The surface to be recognised here is mostly greasy, built from leucine, alanine, proline and methionine side chains on helices and an adjoining loop, but it is interrupted by two arginines and an aspartate. A binder has to cover the hydrophobic part closely while giving each of those charges a suitable partner. The target is a TldD/PmbA family protein from Hyphomicrobiales, possibly one domain of it, and the binder is an antibody Fv.

Target sequence: MDADRIVALVTAAGIELTDRRRSAKGDGWSLSFSNGTTVEVGDDGSARIAGKGARAVATLLDLPAASRGT

Starting Fv, heavy and light variable domains: VH: EVQLVESGGGVVQPGGSLRLSCAASGFTLSDYSMHWVRQAPGKGLEWVSVIYADTGDIYYADSVKGRFSISRDDSKNSLYLQMNSLRTEDTALYYCAKRLGSVSRGEVEPLSGLGVWGQGTTVTVSS VL: QSVLTQPPSASGTPGQRVTISCSGSSSNIGDDLVNWYQQLPGTAPKLLIYSNNKRPSGVPDRFSGSKSGTSASLAISGLQSEDEADYYCAAVDDNEELVFGGGTKLTVL

The predicted pose of the binder on its target:
């Protein structure tokens, strides 16, 4: 799952993207959403969901909240 | 047409076992998160178990942990619930249910929730 | 016992607007999306509302959902006799368990 796809799924639910930046290591993206959720998505397709509202974003992405989503 | 058909219910004594089957048609079962949900006579809905499509992670309700086991067989496009050490409080109509949308199929709409249900199969645990 | 609390019954007359509440906590509704299911007598449940306020294809727009804090609400406007059914809210909790409300029996008078 890539950054563009994650943005499409989450924003279709009415949760807005507020920031998108390259990760500090340069191997992925850091996505911030209006409900307080952050998603760290690697270029390898790995994803980590954290922050307020992470359960809702995990539900939209069909992942458990503990997200092993790599 | 998307369909789910449950089978394998019956009458069993306390401590007995049953295996429920859920045959899927019109979609590839492994592309979707799948659930078992039960309903005791005259009572509300109670979630039993899920198997996630992508991760394959499995979760159970506390009331069935250690007694029930969810599985799927991709070659038969079928979901199963193995029920061991059955109790009278397990008496219910058992539904299988499919998540409305599949992230693993590249869908871009947030189609969460249990969108397709079977008609259920009845389990009666009685002496 | 249900973690999501619904009134056990509700009633209205045809054409009226009725609301059904669903009260939870920060560990379920507060952090997740809410779904609603309709169950007509003798039938399997049907998804009525997903993602708090979205309607699947075929669900009329007189059904609407909302969420505020740790509570959710289903509203039915223009009440019809065929709306007589049981209604359940649902959300996933912090333990990865899908939790249903206790259900509300709606009677159309």

Binder residues carry the prefix H: (heavy chain) or L: (light chain), and residues without a prefix belong to the target. Numbering runs sequentially along each chain as shown. Every structure and every verdict on binding below comes from computation, not from experiment, so whether any of these designs really binds is unknown.

In the starting model, H:Arg99 in CDR-H3 forms a salt bridge with Asp62 and a side-chain hydrogen bond to the backbone of Thr59. H:Ser33 also hydrogen-bonds Asp62, and H:Tyr52 covers Asp62, Leu63 and Pro64. H:Val103 and H:Pro110 sit among the helix's hydrophobic residues. On the light chain, L:Glu96 pairs with Arg55, which L:Asp32 and L:Val92 also contact. This design is the first incumbent, and each trial is judged against the incumbent of its moment.

Trial 1 tests H:p.Asp57Trp + H:p.Pro110Ile + L:p.Asp32Lys, in CDR-H2, CDR-H3 and CDR-L1. Predicted affinity decreases by a large margin, and the incumbent stays. Before the change, H:Asp57 lies against Pro64, H:Pro110 against Ala12, Ala13 and Leu60, and L:Asp32 contacts Arg55 and hydrogen-bonds Thr59. The variant has no reliable modelled pose, so its new contacts cannot be read. Placing a lysine near Arg55 probably sets like charges against each other, though the three effects cannot be separated.

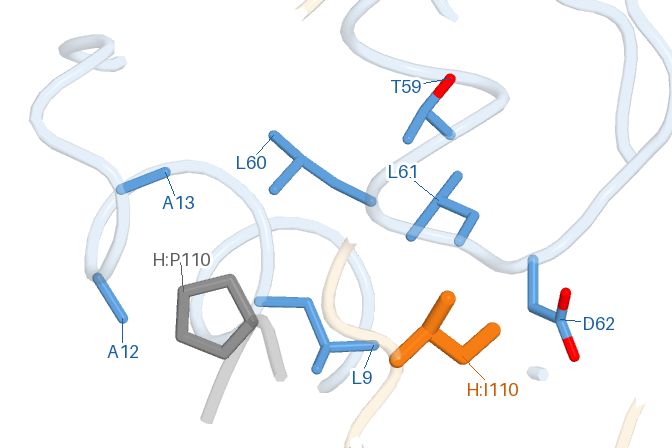
H:p.Pro110Ile laid onto the earlier design's pose, with the old side chain gray, the new one orange and target residues including Leu9, Ala12, Ala13 and Leu60 blue. Throughout, dashed lines are the polar contacts of just the one model drawn; the text goes by what most predictions agree on, which may be fewer bonds.

Trial 2 tests H:p.Ala53Gly, in CDR-H2. Predicted affinity is essentially unchanged, and the incumbent stays. Both residues make only slight contact with Asp62, so losing one methyl group probably matters little. Elsewhere, L:Asp94 gains a salt bridge with Arg55 while L:Val92 loses its contact with that residue.

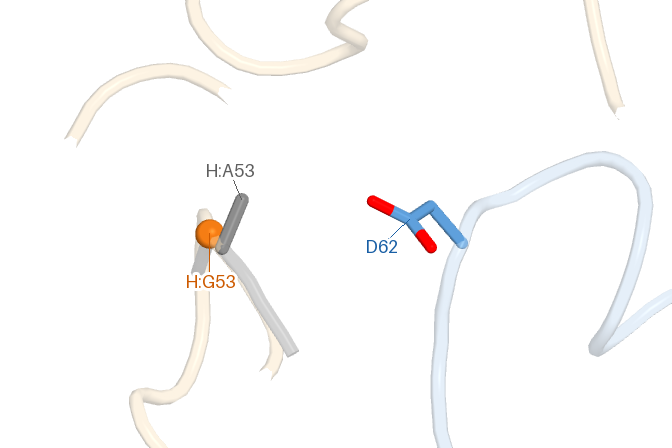
H:p.Ala53Gly beside target Asp62.

Trial 3 tests H:p.Arg99Lys, in CDR-H3. The variant is predicted to bind worse, and the incumbent is retained. Lysine keeps the salt bridge with Asp62 but loses the hydrogen bond to the Thr59 backbone and the packing against Asp62. H:Val103 also loses Asp62 and H:Pro110 loses Leu60, while H:Thr55 gains Pro64. A likely reason is that lysine matches arginine's charge but has fewer polar groups to share between two partners.

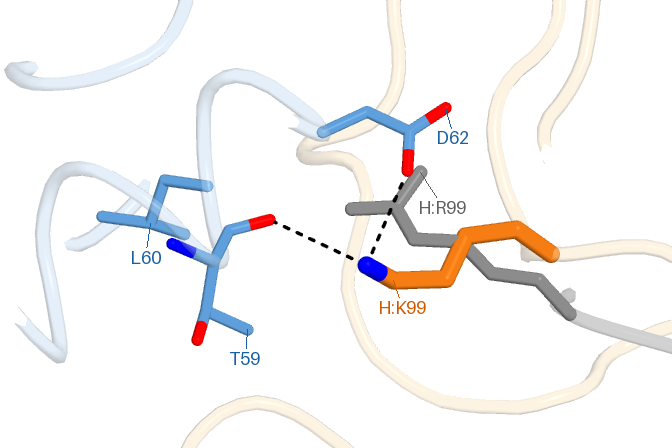
H:p.Arg99Lys with target residues Thr59, Leu60 and Asp62.

Trial 4 tests H:p.Arg99Gly + H:p.Val108Ile, both in CDR-H3. The pair is expected to hurt binding badly, and the incumbent stands. H:Arg99 supplies the salt bridge and hydrogen bond already described, whereas H:Val108 only grazes Arg5, Ala8, Leu9 and Ala12. No dependable pose is available for the variant. Glycine has no side chain with which to answer Asp62, which plausibly contributes, but the isoleucine's share is unknown.

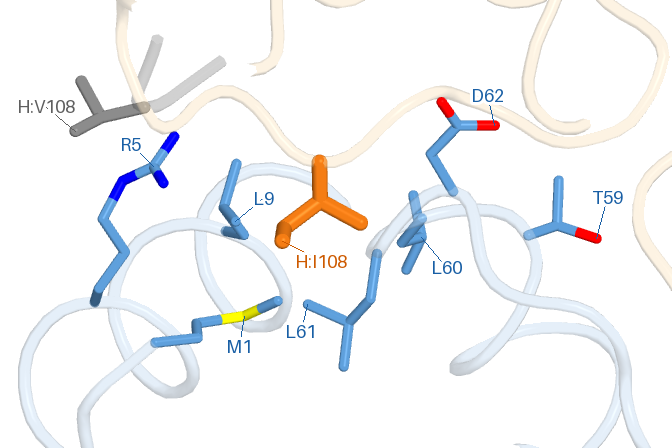
H:p.Val108Ile laid onto the earlier design's pose, near target residues including Arg5, Leu9, Leu60 and Leu61.

Trial 5 tests H:p.Ser102Val + H:p.Gly106Ala + L:p.Glu96Thr, in CDR-H3 and CDR-L3. Overall, predicted affinity holds level, and the incumbent stays. L:Thr96 still rests against Pro64 but gives up the salt bridge with Arg55, the contact with Ala65 and the hydrogen bond to that residue's backbone. H:Val102 gains a faint contact with Arg5 as H:Ala106 loses one. H:Val103 loses Met1, Leu9 and its backbone hydrogen bond to Arg5. In partial exchange, L:Asp94 forms a salt bridge with Arg55, and the backbones of L:Ser27 and L:Asn28 hydrogen-bond it. The new acidic partner may offset the lost one.

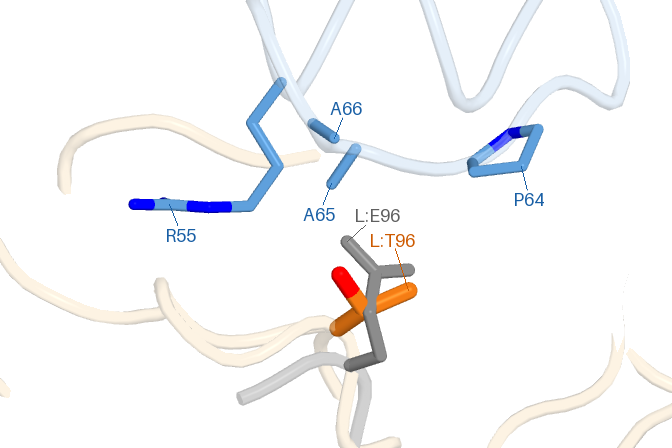
L:p.Glu96Thr with target residues Arg55, Pro64, Ala65 and Ala66.

Trial 6 tests H:p.Tyr52Val, in CDR-H2. Predicted affinity falls steeply, and the incumbent is kept. The tyrosine covers Asp62, Leu63 and Pro64; with valine the model finds no trustworthy pose. As this is a single substitution, the loss belongs to position 52. Valine is probably too small to replace the broad aromatic ring.

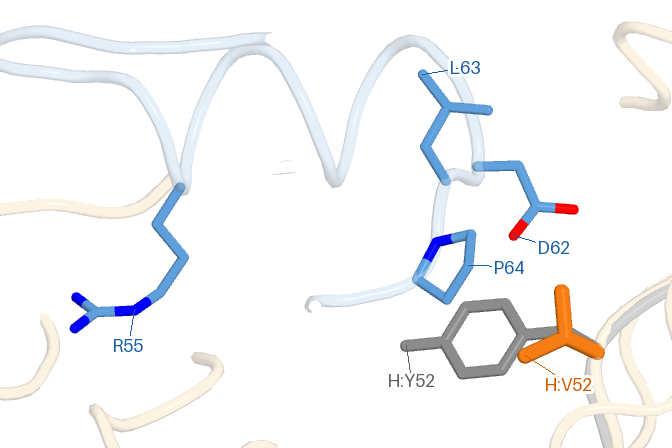
H:p.Tyr52Val with target residues Arg55, Asp62, Leu63 and Pro64.

Trial 7 tests H:p.Arg99Leu + H:p.Glu109Leu, both in CDR-H3. It is predicted to bind far worse, leaving the incumbent in place. H:Glu109 has only a marginal contact with Leu9, while H:Arg99 holds Asp62 and the Thr59 backbone. The variant's pose is too uncertain to interpret. Leucine cannot pair with an aspartate, a probable part of the cost, although the two changes are not separated.

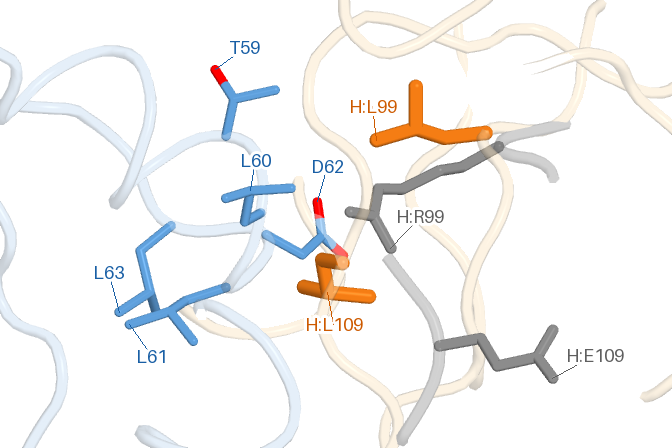
H:p.Arg99Leu + H:p.Glu109Leu laid onto the earlier design's pose, near target residues including Thr59, Leu60 and Asp62.

Trial 8 tests L:p.Val92Ile, in CDR-L3. Predicted affinity increases, and the variant becomes the incumbent, so L:Ile92 is carried forward. Valine and isoleucine both lie against Arg55, and no other contact is recorded as changing. The slightly larger side chain may cover the carbon chain of that arginine better.

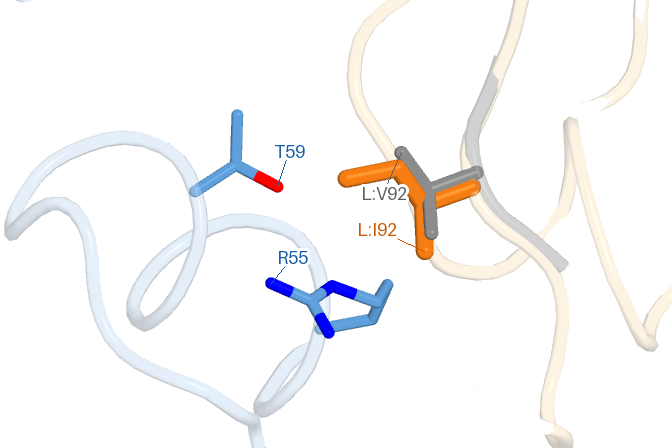
L:p.Val92Ile with target residues Arg55 and Thr59.

Trial 9 tests H:p.Tyr52Ile + H:p.Val108Ile + L:p.Leu33Lys, in CDR-H2, CDR-H3 and CDR-L1. The combination is expected to hurt severely, and the incumbent stays. It replaces the tyrosine over Asp62, Leu63 and Pro64, a valine at the edge of the helix, and a leucine that rests on Ala56 and Leu60. Again, no reliable pose emerges. A lysine charge facing alanine and leucine is probably unfavorable, but blame cannot be divided among the three.

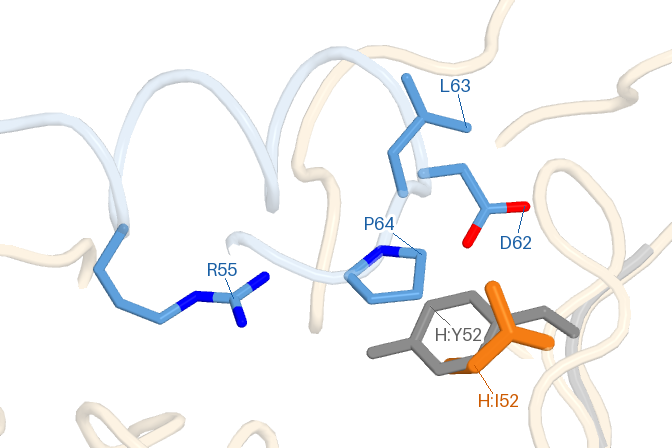
H:p.Tyr52Ile laid onto the earlier design's pose, near target residues Arg55, Asp62, Leu63 and Pro64.

Trial 10 tests H:p.Asp57Tyr + H:p.Arg99Tyr + H:p.Gly106Asp, in CDR-H2 and CDR-H3. Predicted affinity drops sharply, and the incumbent holds. H:Tyr57 keeps Pro64 and adds Ala66. H:Tyr99 still touches Asp62 and hydrogen-bonds the Thr59 backbone, but it loses the salt bridge and the hydrogen bond to the Leu60 backbone that H:Arg99 makes in this incumbent. H:Asp106 loses a faint contact with Arg5. The missing positive charge opposite Asp62 is a plausible factor, unproven in a triple change.

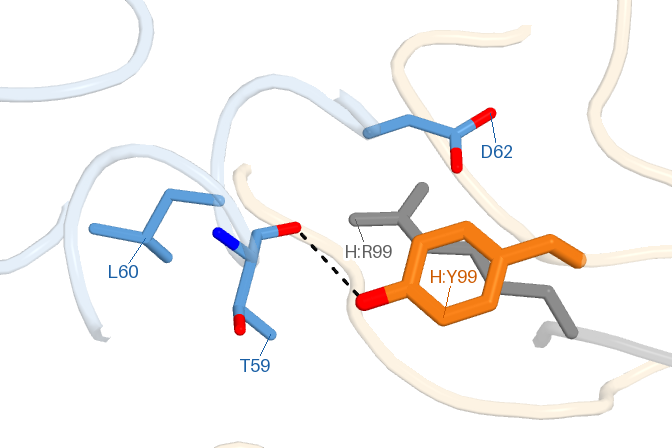
H:p.Arg99Tyr with target residues Thr59, Leu60 and Asp62.

Trial 11 tests H:p.Asp54Ile + H:p.Ser104Thr + H:p.Ser112Thr, in CDR-H2 and CDR-H3. Together they are predicted to bind better, and all three join the incumbent. H:Asp54 has no steady partner, whereas H:Ile54 lies against Asp62 and Leu63. H:Thr112 turns a marginal contact with Thr59 into firm packing on Thr59 and Leu60. H:Thr104, like the serine before it, has no steady contact. The side chain of L:Lys54 also hydrogen-bonds the Ala12 backbone. Added hydrophobic contact probably helps, but the individual contributions are unresolved.

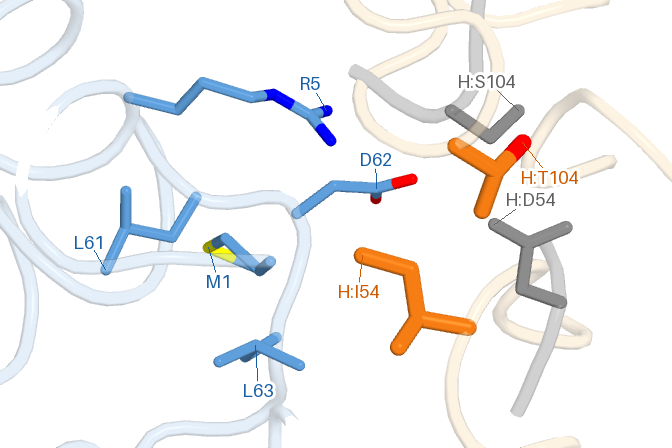
H:p.Asp54Ile + H:p.Ser104Thr with target residues including Met1, Arg5, Asp62 and Leu63.

Trial 12 tests H:p.Tyr52Phe + H:p.Tyr59Phe + H:p.Glu109Asp, in CDR-H2 and CDR-H3. The variant is predicted to bind worse, so the incumbent remains. All three positions keep the same recorded contacts: Asp62, Leu63 and Pro64 for position 52, Pro64 for position 59, and a slight touch on Leu9 for position 109. The contacts therefore do not explain the loss. Removal of two polar hydroxyl groups is one possibility.

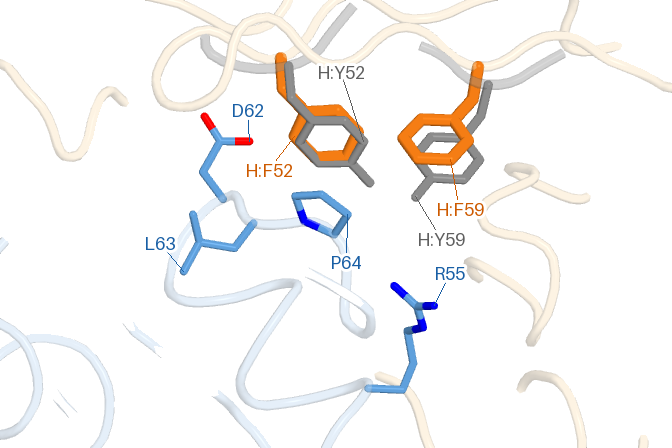
H:p.Tyr52Phe + H:p.Tyr59Phe with target residues Arg55, Asp62, Leu63 and Pro64.

Trial 13 tests H:p.Ser33Gly + H:p.Arg99Ile + L:p.Asp31Tyr, in CDR-H1, CDR-H3 and CDR-L1. Predicted affinity decreases greatly, and the incumbent stays. The first two sites lose side chains that bond Asp62; at the third, L:Asp31 rests against Arg55 and shares a backbone-to-backbone hydrogen bond with Ala56. The variant's own pose is unreliable. Leaving Asp62 without polar partners may well be costly, though the changes cannot be told apart.

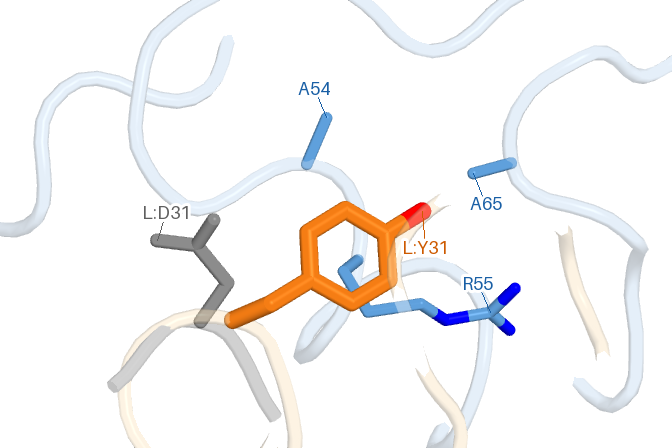
L:p.Asp31Tyr laid onto the earlier design's pose, near target residues Ala54, Arg55 and Ala65.

Trial 14 tests H:p.Tyr59Arg + H:p.Arg99Asn + H:p.Val108Phe, in CDR-H2 and CDR-H3. It is predicted to bind much worse, and the incumbent is unchanged. H:Arg59 only skims Pro64, and H:Asn99 still lies against Asp62 but loses the salt bridge and both backbone hydrogen bonds. H:Phe108 keeps Ala8 and adds Arg5. H:Ile54 moves from Asp62 to Met1, the H:Ser33 backbone hydrogen-bonds Asp62, and L:Lys54 loses Ala12. Neutral asparagine probably cannot replace arginine's charge, and the extra aromatic contact does not compensate.

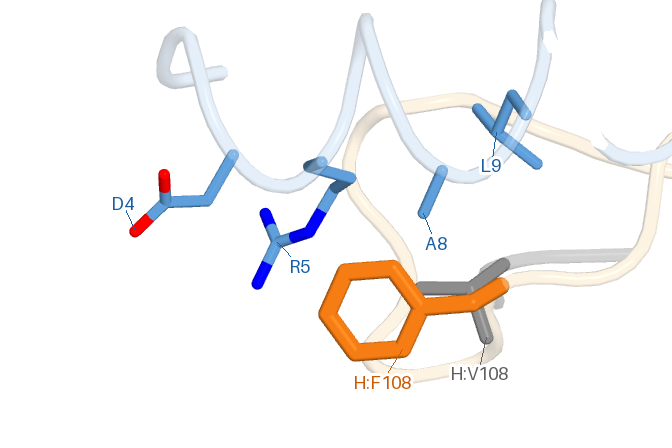
H:p.Val108Phe with target residues Asp4, Arg5, Ala8 and Leu9.

Trial 15 tests H:p.Val108Gly + H:p.Leu111Lys, both in CDR-H3. Predicted affinity increases, and both substitutions enter the incumbent. H:Gly108 gives up packing on Ala8 for slight contact with Leu9 and Ala12, while position 111 has no steady target contact before or after. Around them, H:Ile54 exchanges Asp62 for Met1, H:Pro110 exchanges Ala12 for Leu9, H:Glu109 gains Ala12, and L:Lys54 loses its hydrogen bond to Ala12. Perhaps the smaller glycine lets its neighbors settle closer, but the pair is not separated.

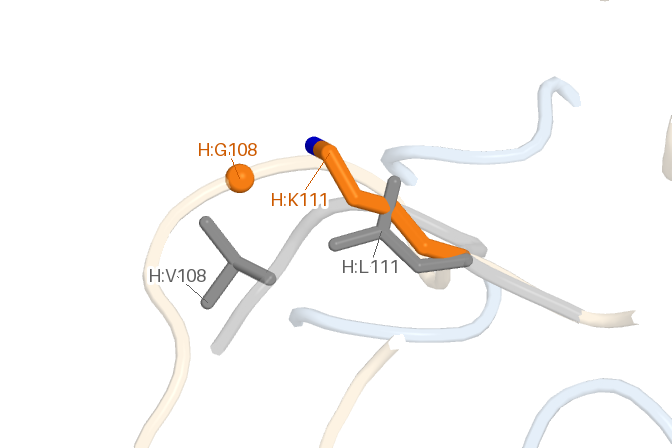
H:p.Val108Gly + H:p.Leu111Lys, with the old binder laid onto the new pose and no target residue close enough to be drawn.

Trial 16 tests H:p.Ser33Ile + H:p.Tyr59Phe, in CDR-H1 and CDR-H2. The pair is expected to hurt, and the incumbent stays. H:Ile33 packs against Asp62 instead of hydrogen-bonding it, while H:Phe59 keeps Pro64. The backbones of H:Val103 and H:Glu107 gain hydrogen bonds to Asp62 and Arg5, but H:Ile54 loses Met1, H:Arg99 loses the Leu60 backbone and H:Glu109 loses Ala12. A greasy side chain is probably a poor exchange for a polar one beside an aspartate.

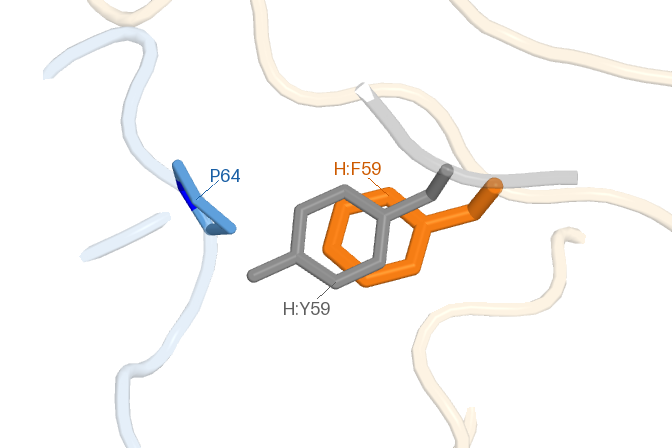
H:p.Tyr59Phe with target residue Pro64.

Trial 17 tests H:p.Asp57Glu, in CDR-H2. Predicted affinity barely moves, and the incumbent is kept. Aspartate rests on Pro64; the longer glutamate spreads slight contacts over Pro64, Ala66, Ser67 and Arg68. With the charge preserved, the wider but weaker contact seems to balance out.

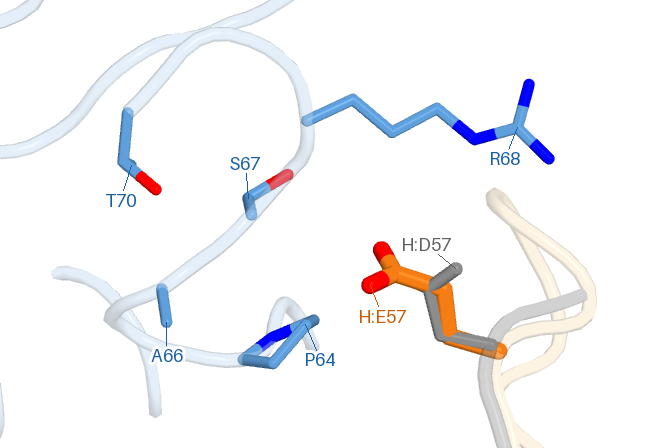
H:p.Asp57Glu with target residues including Pro64, Ala66, Ser67 and Arg68.

Trial 18 tests H:p.Asp57Ser + H:p.Thr104Ser, in CDR-H2 and CDR-H3. The prediction is again about level, and the incumbent stays. H:Ser57 touches Pro64 only lightly, and H:Ser104 loses a faint contact with Arg5. The H:Glu107 backbone gains a hydrogen bond to Arg5, and L:Asp31 gains Gly53 and a side-chain hydrogen bond to the Arg55 backbone; H:Ile54 loses Met1 and H:Glu109 loses Ala12. These small gains and losses may cancel.

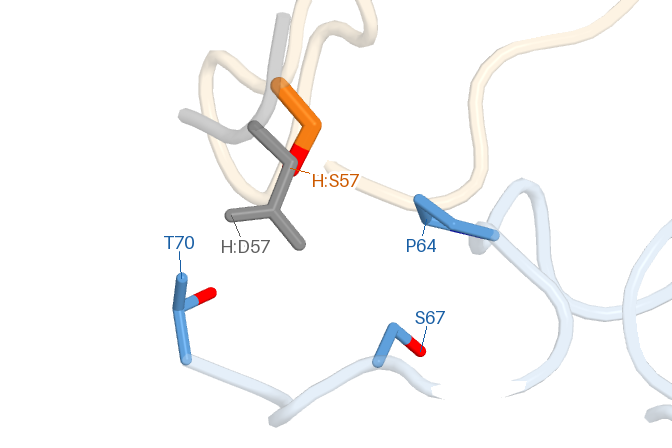
H:p.Asp57Ser with target residues Pro64, Ser67 and Thr70.

The overall best is therefore the variant from Trial 15, which carries L:p.Val92Ile + H:p.Asp54Ile + H:p.Ser104Thr + H:p.Ser112Thr + H:p.Val108Gly + H:p.Leu111Lys and is predicted to bind far better than the start.

Best design, heavy and light variable domains: VH: EVQLVESGGGVVQPGGSLRLSCAASGFTLSDYSMHWVRQAPGKGLEWVSVIYAITGDIYYADSVKGRFSISRDDSKNSLYLQMNSLRTEDTALYYCAKRLGSVTRGEGEPKTGLGVWGQGTTVTVSS VL: QSVLTQPPSASGTPGQRVTISCSGSSSNIGDDLVNWYQQLPGTAPKLLIYSNNKRPSGVPDRFSGSKSGTSASLAISGLQSEDEADYYCAAIDDNEELVFGGGTKLTVL

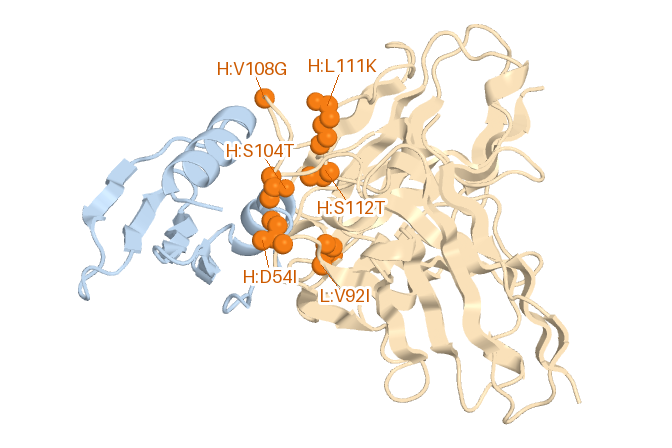
The whole final complex, with the target pale blue, the binder pale orange and the side chains that differ from the start as orange spheres.

What the predictions favor is a binder that answers the target's charges and covers the greasy surface between them. Asp62 wants arginine at H:99: lysine alone is predicted to be worse, and glycine, leucine, tyrosine, isoleucine and asparagine all appear in much worse combinations. A small polar serine at H:33 suits the same aspartate. Over Leu63 and Pro64, tyrosine at H:52 is strongly favored over valine, and tyrosine at H:59 looks preferable, though its replacements were never tested alone. Arg55 favors isoleucine at L:92 and acidic neighbors; L:Glu96 supplies one, yet its loss is tolerated in one combination. Lysine at L:32 or L:33 is best avoided, with the caution that each came with other changes. Isoleucine at H:54 and threonine at H:112 add hydrophobic contact in an improved combination. At H:108, glycine belongs to a better variant, while isoleucine and phenylalanine occur only in much worse ones. H:53 and H:57 are more forgiving of small changes, although bulky aromatics at H:57 appear only in failing combinations.